Scientist: An arginine on a loop, with two more arginines close by and a hydrophobic patch alongside, marks this site on an endonuclease domain-containing protein from Saprospirales. The binder is a nanobody.

The target sequence is: MTKSEACMWKYLLSRRQMKGYQFRRQRPIGSYIVDFVCLPLKLIIEVDGLTHESEDACRRDKKRDKRLSDMGFTTLRFSSWEVLNKIDDVSIIIGDWITSNALVPPPGPRQRGRS

The starting nanobody is: QVQLQESGGGLVAAGGSLRLSCAASGNGFSDYALGWYRQAPGKERELVASIDEDGDADYADSVKGRFTISRDNAKNTVYLAMASLKPEDTAVYYCAAGQDYVDPITLEFVLRADYWGQGTQVTVSS

Backbone model:
Amino acid sequence: MTKSEACMWKYLLSRRQMKGYQFRRQRPIGSYIVDFVCLPLKLIIEVDGLTHESEDACRRDKKRDKRLSDMGFTTLRFSSWEVLNKIDDVSIIIGDWITSNALVPPPGPRQRGRS
Amino acid sequence: QVQLQESGGGLVAAGGSLRLSCAASGNGFSDYALGWYRQAPGKERELVASIDEDGDADYADSVKGRFTISRDNAKNTVYLAMASLKPEDTAVYYCAAGQDYVDPITLEFVLRADYWGQGTQVTVSS
């Protein structure tokens, strides 16, 4: 796990600190291993390494994101630099995404009637 | 590769408590997801509780609130604390280790158990 991935985990995602949601790290989904995933939100968070500067890496990222999107996931992608130098901005971006998706009515228990 | 050895099974009265232990030998214990399965006579083996490498636990509905899974990476040991035991908890309990993944069809976390213990009997008398 890179320094930036460790920073993301420790300061933002572990122990339900991101708005009470449980993330898991380094999880296989199909043929891909994602950096962080929250299944109730269908949210993937990826931290790009500082050495991922190739056309092949970019093409693989686009193909990966599309296949995961076809399964219903949203990917939020951050650079290692953003995580290491702008962690508060990263926190706001993730939190805002969660808040916006909590305002889109996901399935949840209604106050009347439980089945 | 990992070898697993359960202990702590036995006979207990309904309403009682029991603590199972599973000692692992081999490399990489801290990287595995761990689980407890049980198999009652005539039934299929079922996952009872699991705990991932970060200590996050999941439970079958039938044991939620009564059983607690925990791990101690320094001792290479996983535990199952069982309270408020019922006769229907009677089974052989198996320790398992493997990888936690997302099933691409169901979109659920699944433990792929690669390694199994030999099992320990738990019998709950009414």

How do the two meet?

Colleague: Every structure and outcome here comes from a computed prediction of the interface, not from measurement. Numbering runs sequentially along each chain rather than by an antibody scheme.

That arginine is the target's Arg24. In the binder's CDR2, Asp52 forms salt bridges with target Arg24 and Arg27, Glu53 with Arg27, Asp54 with Arg25, and Asp58 with Arg24. From CDR3, Asp100 also pairs with Arg24 and Arg27, while Tyr101, Val102, Leu107 and Phe109 cover the target's Pro28, Ile29, Val37, Leu39 and Phe73. Each variant is made from the best design so far, its parent.

Scientist: What would you expect aspartate 100 to asparagine, with leucine 107 to alanine, to do to binding?

Colleague: Probably weaken it greatly. The binder gives up a charge facing target Arg24 and Arg27, along with most of the side chain lying against target Phe73. The variant has no reliable predicted placement, and either loss could be responsible.

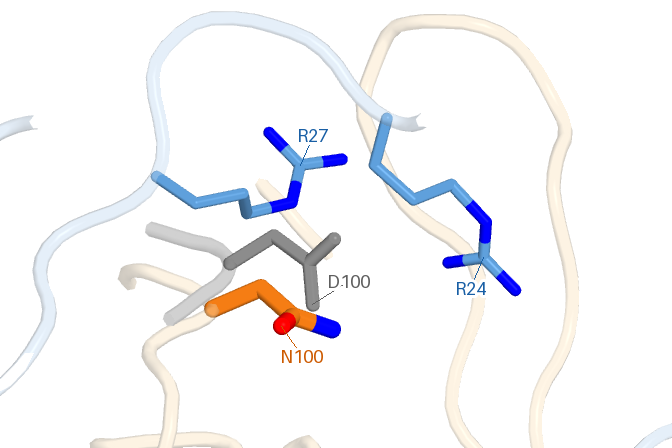
Aspartate 100 to asparagine beside target Arg24 and Arg27, with the old side chain gray, the new one orange and target residues blue. The close-ups each come from a single predicted structure, whose polar contacts are dashed; the text follows the consensus of the predictions, so the two can differ.

Scientist: Tell me whether aspartate 100 to glycine, with tyrosine 101 to glutamine, affects binding.

Colleague: It seems to: predicted binding weakens sharply. Glycine has no side chain to offer the target's arginines and may loosen CDR3, while glutamine lacks the ring that rests on target Pro28. No dependable complex emerges, and these effects can't be separated.

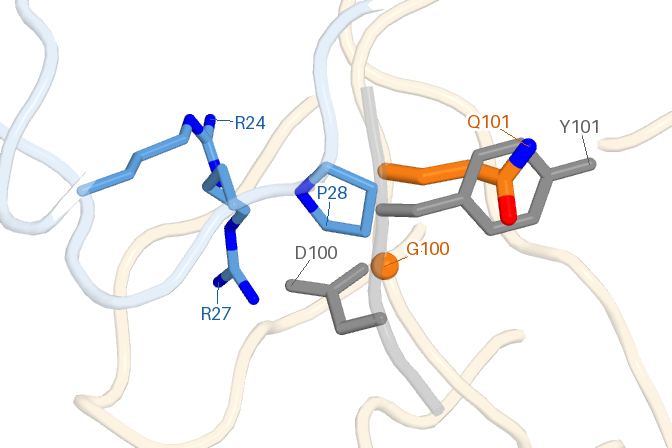
Aspartate 100 to glycine and tyrosine 101 to glutamine, with target Arg24, Arg27 and Pro28.

Scientist: True or false: the variant with valine 102 to methionine and phenylalanine 109 to aspartate binds less tightly than the parent.

Colleague: True, it is predicted to bind far less tightly. In the parent, Val102 makes a backbone-to-backbone hydrogen bond with target Pro28 and nestles against Ile29 and Leu39. Binder Phe109 lies across target Arg24, Arg27, Val37 and Leu39. An acid might seem suited to those arginines, but it would also meet nonpolar side chains. That cost is only an inference, since the placement is uncertain and methionine may also fit poorly.

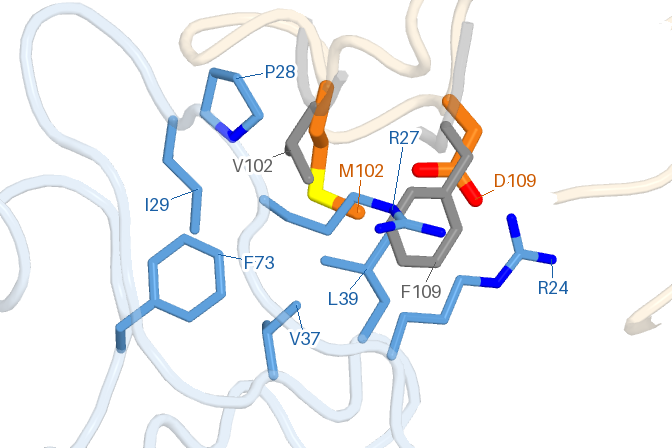
Valine 102 to methionine and phenylalanine 109 to aspartate, laid onto the parent's pose near target Arg24, Arg27, Pro28 and Leu39.

Scientist: What happens when the binder carries aspartate 56 to histidine and valine 102 to tryptophan?

Colleague: Predicted binding deteriorates badly, and no convincing arrangement is found. Tryptophan may be too large for valine's place by target Ile29 and Leu39, though histidine could also disturb the binder's contact with target Gln22.

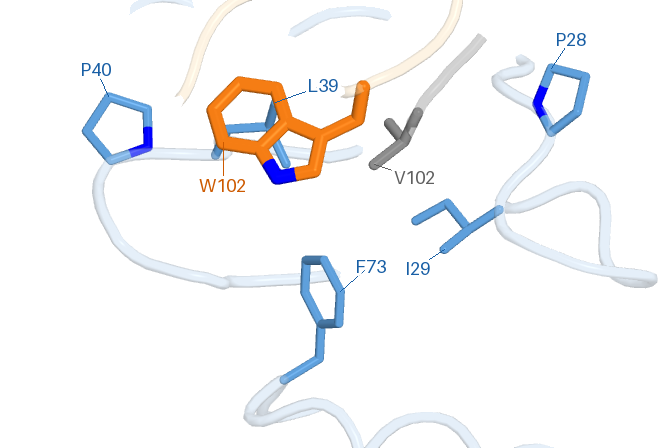
Valine 102 to tryptophan, laid onto the parent's pose near target Pro28, Ile29 and Leu39.

Scientist: Would aspartate 52 to glutamate likely compromise the binder's hold?

Colleague: Yes, the modelled hold suffers severely. Binder Asp52 bridges target Arg24 and Arg27, and glutamate keeps the charge while adding just one methylene. Even so, the binder's position becomes uncertain, which suggests that the acid's exact reach matters here.

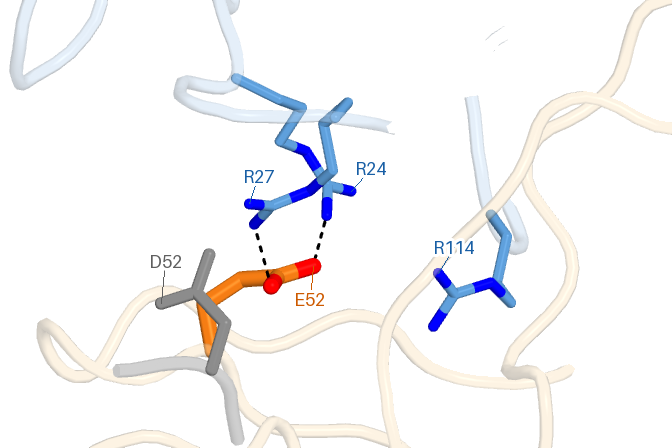
Aspartate 52 to glutamate, with target Arg24 and Arg27.

Scientist: What would you expect from leucine 107 to methionine with glutamate 108 to arginine?

Colleague: Much stronger predicted binding, so this becomes the parent. The longer, flexible Met107 keeps the contact with target Phe73 and also reaches Lys42. The binder shifts, and its Asp52 settles against target Arg24. Binder residue 108 only grazes target Leu39 before and after, but its charge reversal could still matter, so neither mutation gets sole credit.

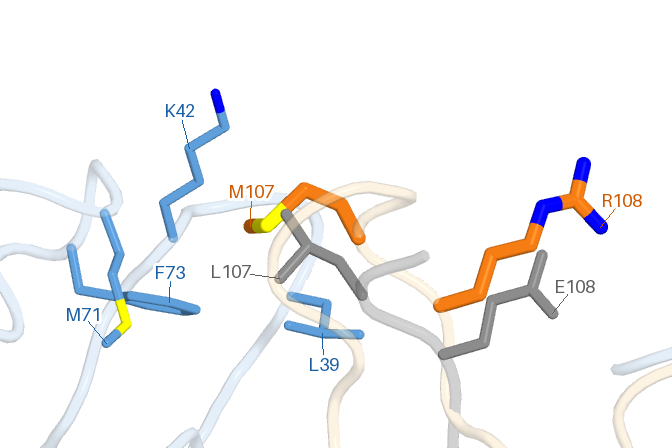
Leucine 107 to methionine and glutamate 108 to arginine, with target Leu39, Lys42 and Phe73.

Scientist: Tell me whether arginine 108 to serine, with phenylalanine 109 to leucine, changes binding.

Colleague: It seems to: modelled binding weakens. Serine skims target Leu39 as arginine does, while Leu109 keeps target Arg24 and Leu39 but loses Arg27 and Val37. The binder moves, losing both Asp52's packing and Asp100's salt bridge with target Arg24. Leucine is plausibly a poor substitute for a flat ring, though serine may contribute.

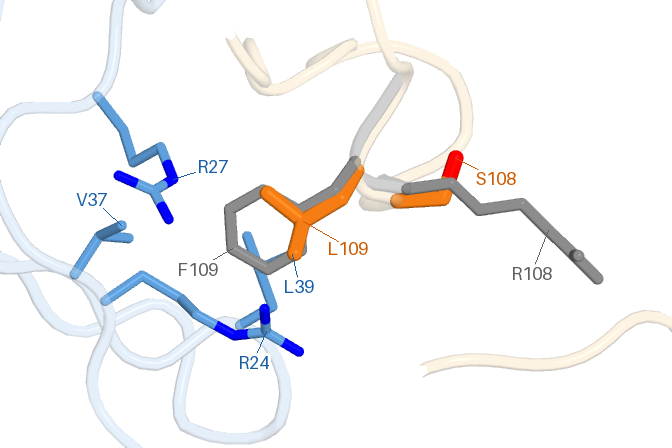
Arginine 108 to serine and phenylalanine 109 to leucine, with target Arg24, Arg27, Val37 and Leu39.

Scientist: True or false: aspartate 100 to serine gives looser binding than the parent's.

Colleague: True, the predicted hold is looser. Serine still touches target Arg27 and hydrogen-bonds to it, but the salt bridges to Arg24 and Arg27 disappear. Binder Asp52 and Asp54 also stop pressing against target Arg24 and Trp9, respectively. In this parent, a neutral hydroxyl apparently cannot make up for the charge.

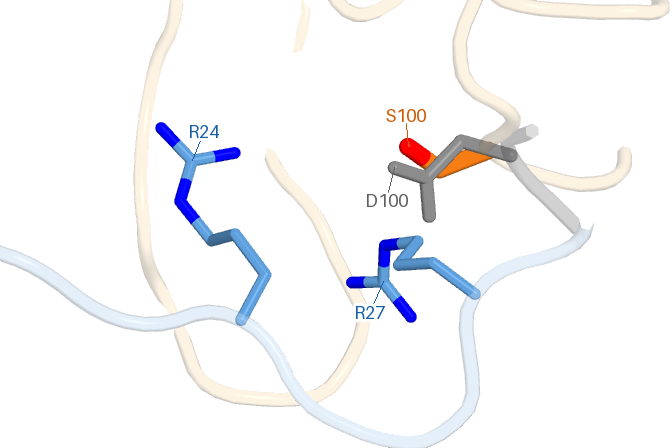
Aspartate 100 to serine, with target Arg24 and Arg27.

Scientist: What happens with valine 102 to tyrosine and phenylalanine 109 to tryptophan?

Colleague: Binding is expected to fall steeply, with no trustworthy fit. Both parent residues lean on target Leu39, so enlarging them together may overcrowd that patch, though either might be enough alone.

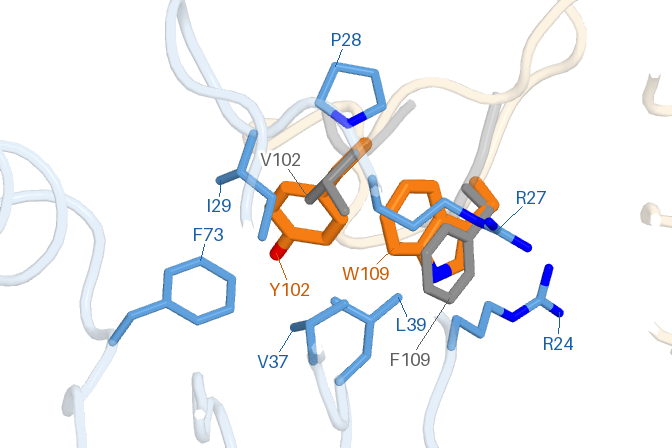
Valine 102 to tyrosine and phenylalanine 109 to tryptophan, with target Arg24, Arg27, Ile29 and Leu39.

Scientist: Would aspartate 56 to asparagine likely compromise the hold?

Colleague: Unlikely; the predicted hold tightens, and the mutation is carried forward. Both side chains at this CDR2 position lie against target Gln22 and hydrogen-bond to it, which needs no charge. The binder repositions, and its Asp52 loses packing against target Arg24. These contacts don't explain the gain.

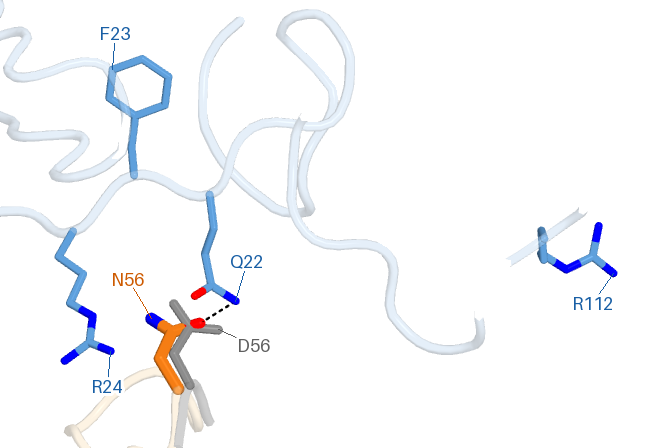
Aspartate 56 to asparagine, with target Gln22, Phe23 and Arg24.

Scientist: What would you expect glutamate 53 to leucine to do?

Colleague: Weaken predicted binding a great deal. Leucine cannot replace glutamate's salt bridge to target Arg27 and finds no lasting partner. The binder shifts and its Asn56 comes against target Arg24, but that seems poor compensation for the lost charge pair.

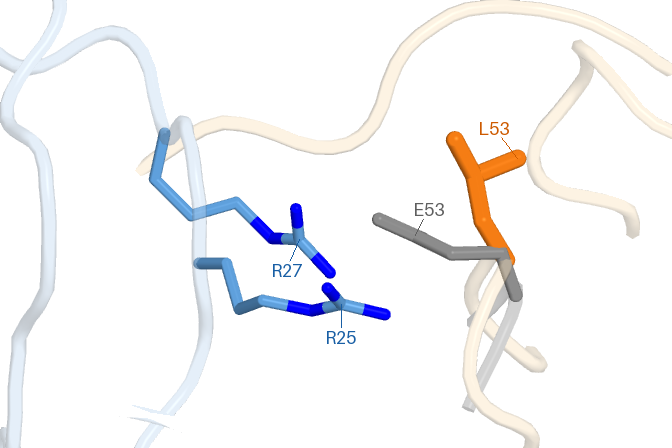
Glutamate 53 to leucine, with target Arg25 and Arg27.

Scientist: Tell me whether asparagine 56 to leucine, with phenylalanine 109 to tyrosine, affects binding.

Colleague: It seems to: computed binding improves, making this the parent. Leu56 gives up the hydrogen bond to target Gln22 but rests against both Gln22 and Arg24, and the backbone of binder Leu56 and Ala57 now hydrogen-bonds to Arg24. Tyr109 leaves target Arg27 and Val37, stays on Arg24 and Leu39, and adds a hydrogen bond to Leu39's backbone, presumably through its hydroxyl. Binder Asp52 regains its packing on target Arg24 and binder Pro104 meets Ile29, while Asp58 loses its salt bridge. Either mutation, or both, could supply the gain.

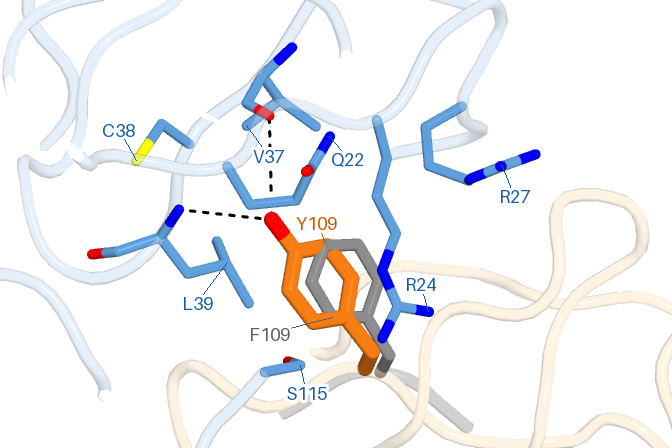
Phenylalanine 109 to tyrosine, with target Arg24, Arg27, Val37 and Leu39.

Scientist: True or false: the variant with leucine 56 to asparagine and valine 102 to lysine binds less tightly.

Colleague: True, far less tightly in the prediction, and where it sits is unclear. Asparagine is tolerated in the previous parent, so suspicion falls mainly on lysine, which would bring a long, charged side chain to the target's nonpolar Ile29 and Leu39. Losing Leu56's contacts with target Arg24 may add to the cost.

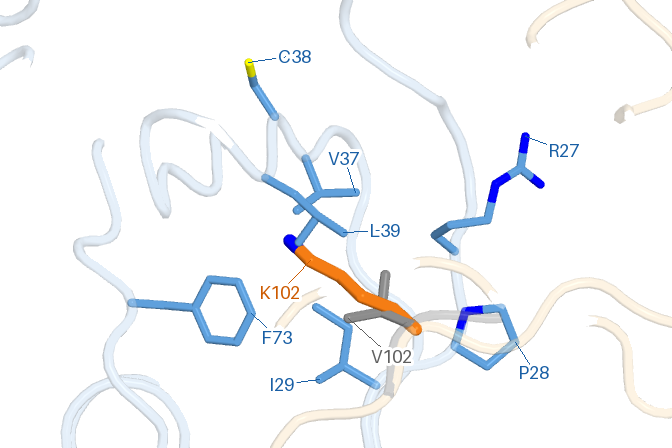
Valine 102 to lysine, laid onto the parent's pose near target Pro28, Ile29 and Leu39.

Scientist: What happens with tyrosine 59 to arginine and aspartate 100 to serine?

Colleague: Predicted binding stays about level, and the parent is kept. Binder residue 59, in CDR2, has no consistent target contact in either form. Ser100 again trades salt bridges for a hydrogen bond to target Arg27. Binder Asp52 moves its packing from Arg24 to Arg27 and the backbone bonds to Arg24 vanish, but binder Asp58 recovers its salt bridge there and binder Gln99 meets target Pro28. These gains may offset the lost charge, though arginine's part can't be isolated.

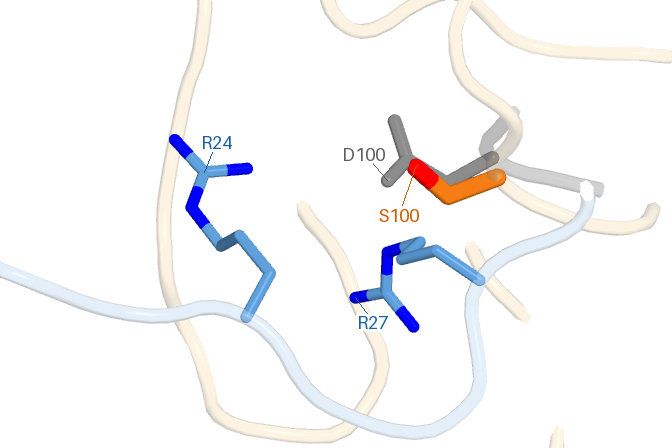
Aspartate 100 to serine, shown with target Arg24 and Arg27.

Scientist: Would aspartate 52 to leucine, with aspartate 58 to asparagine, likely compromise the hold?

Colleague: Yes, the expected loss is large, and no credible complex results. Binder Asp58 only brushes target Arg24 in this parent, whereas Asp52 pairs with both Arg24 and Arg27. Putting a nonpolar group at 52 is therefore the likelier cause, although both mutations remove a charge.

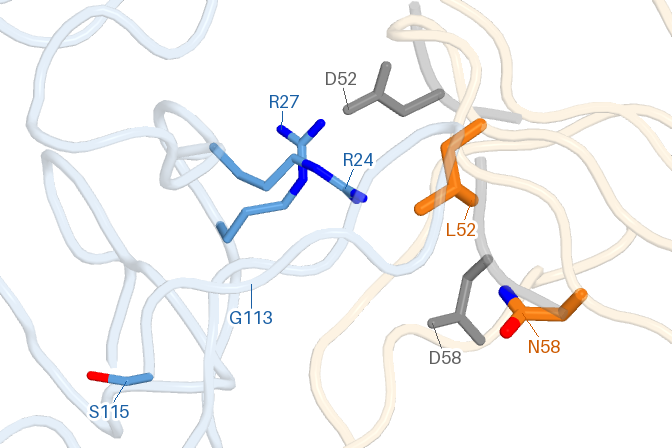
Aspartate 52 to leucine and aspartate 58 to asparagine, with target Arg24 and Arg27.

Scientist: What would you expect from valine 102 to phenylalanine with tyrosine 109 to phenylalanine?

Colleague: Much weaker predicted binding, without a well-defined placement. Phe109 lacks the hydroxyl to bond with target Leu39's backbone, but earlier parents manage without it. A bulky ring replacing valine beside target Ile29 and Leu39 seems the greater problem.

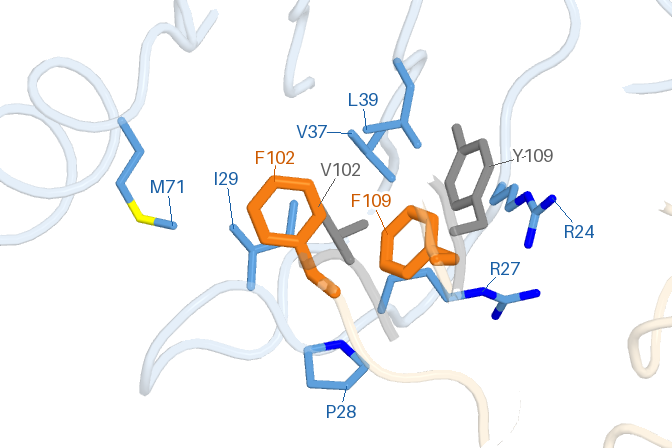
Valine 102 to phenylalanine and tyrosine 109 to phenylalanine, with target Arg24, Pro28, Ile29 and Leu39.

Scientist: Which design comes out best overall?

Colleague: The one carrying aspartate 56 to leucine, leucine 107 to methionine, glutamate 108 to arginine and phenylalanine 109 to tyrosine. Its interface is confidently modelled, and it is predicted to bind far better than the start.

Its sequence is: QVQLQESGGGLVAAGGSLRLSCAASGNGFSDYALGWYRQAPGKERELVASIDEDGLADYADSVKGRFTISRDNAKNTVYLAMASLKPEDTAVYYCAAGQDYVDPITMRYVLRADYWGQGTQVTVSS

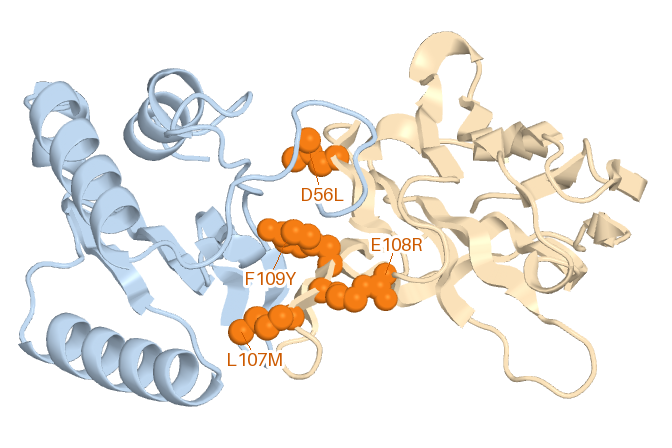
The final complex, with the target pale blue, the binder pale orange and the side chains that differ from the start as orange spheres.

Scientist: So what does this target want from a binder?

Colleague: The predictions favor acids facing the target's arginines: a short aspartate at binder position 52 for Arg24 and Arg27, and glutamate at 53 for Arg27. Binder Asp54 pairs with target Arg25 but is never varied. Aspartate is the safer choice at 100, though serine is tolerated in one setting. Position 56 does better with asparagine or leucine than with an acid.

On the hydrophobic patch, they favor a compact valine at binder position 102, its backbone bonded to target Pro28, and phenylalanine or tyrosine at 109, spanning target Arg24 and Leu39. The gains support Tyr109 together with Leu56, and Met107 together with Arg108, only as pairs.

They argue against lengthening or neutralizing Asp52, removing Glu53's charge, or giving up the ring at 109. Larger residues at 102 also look best avoided: every such variant fares far worse, although each carries a second mutation.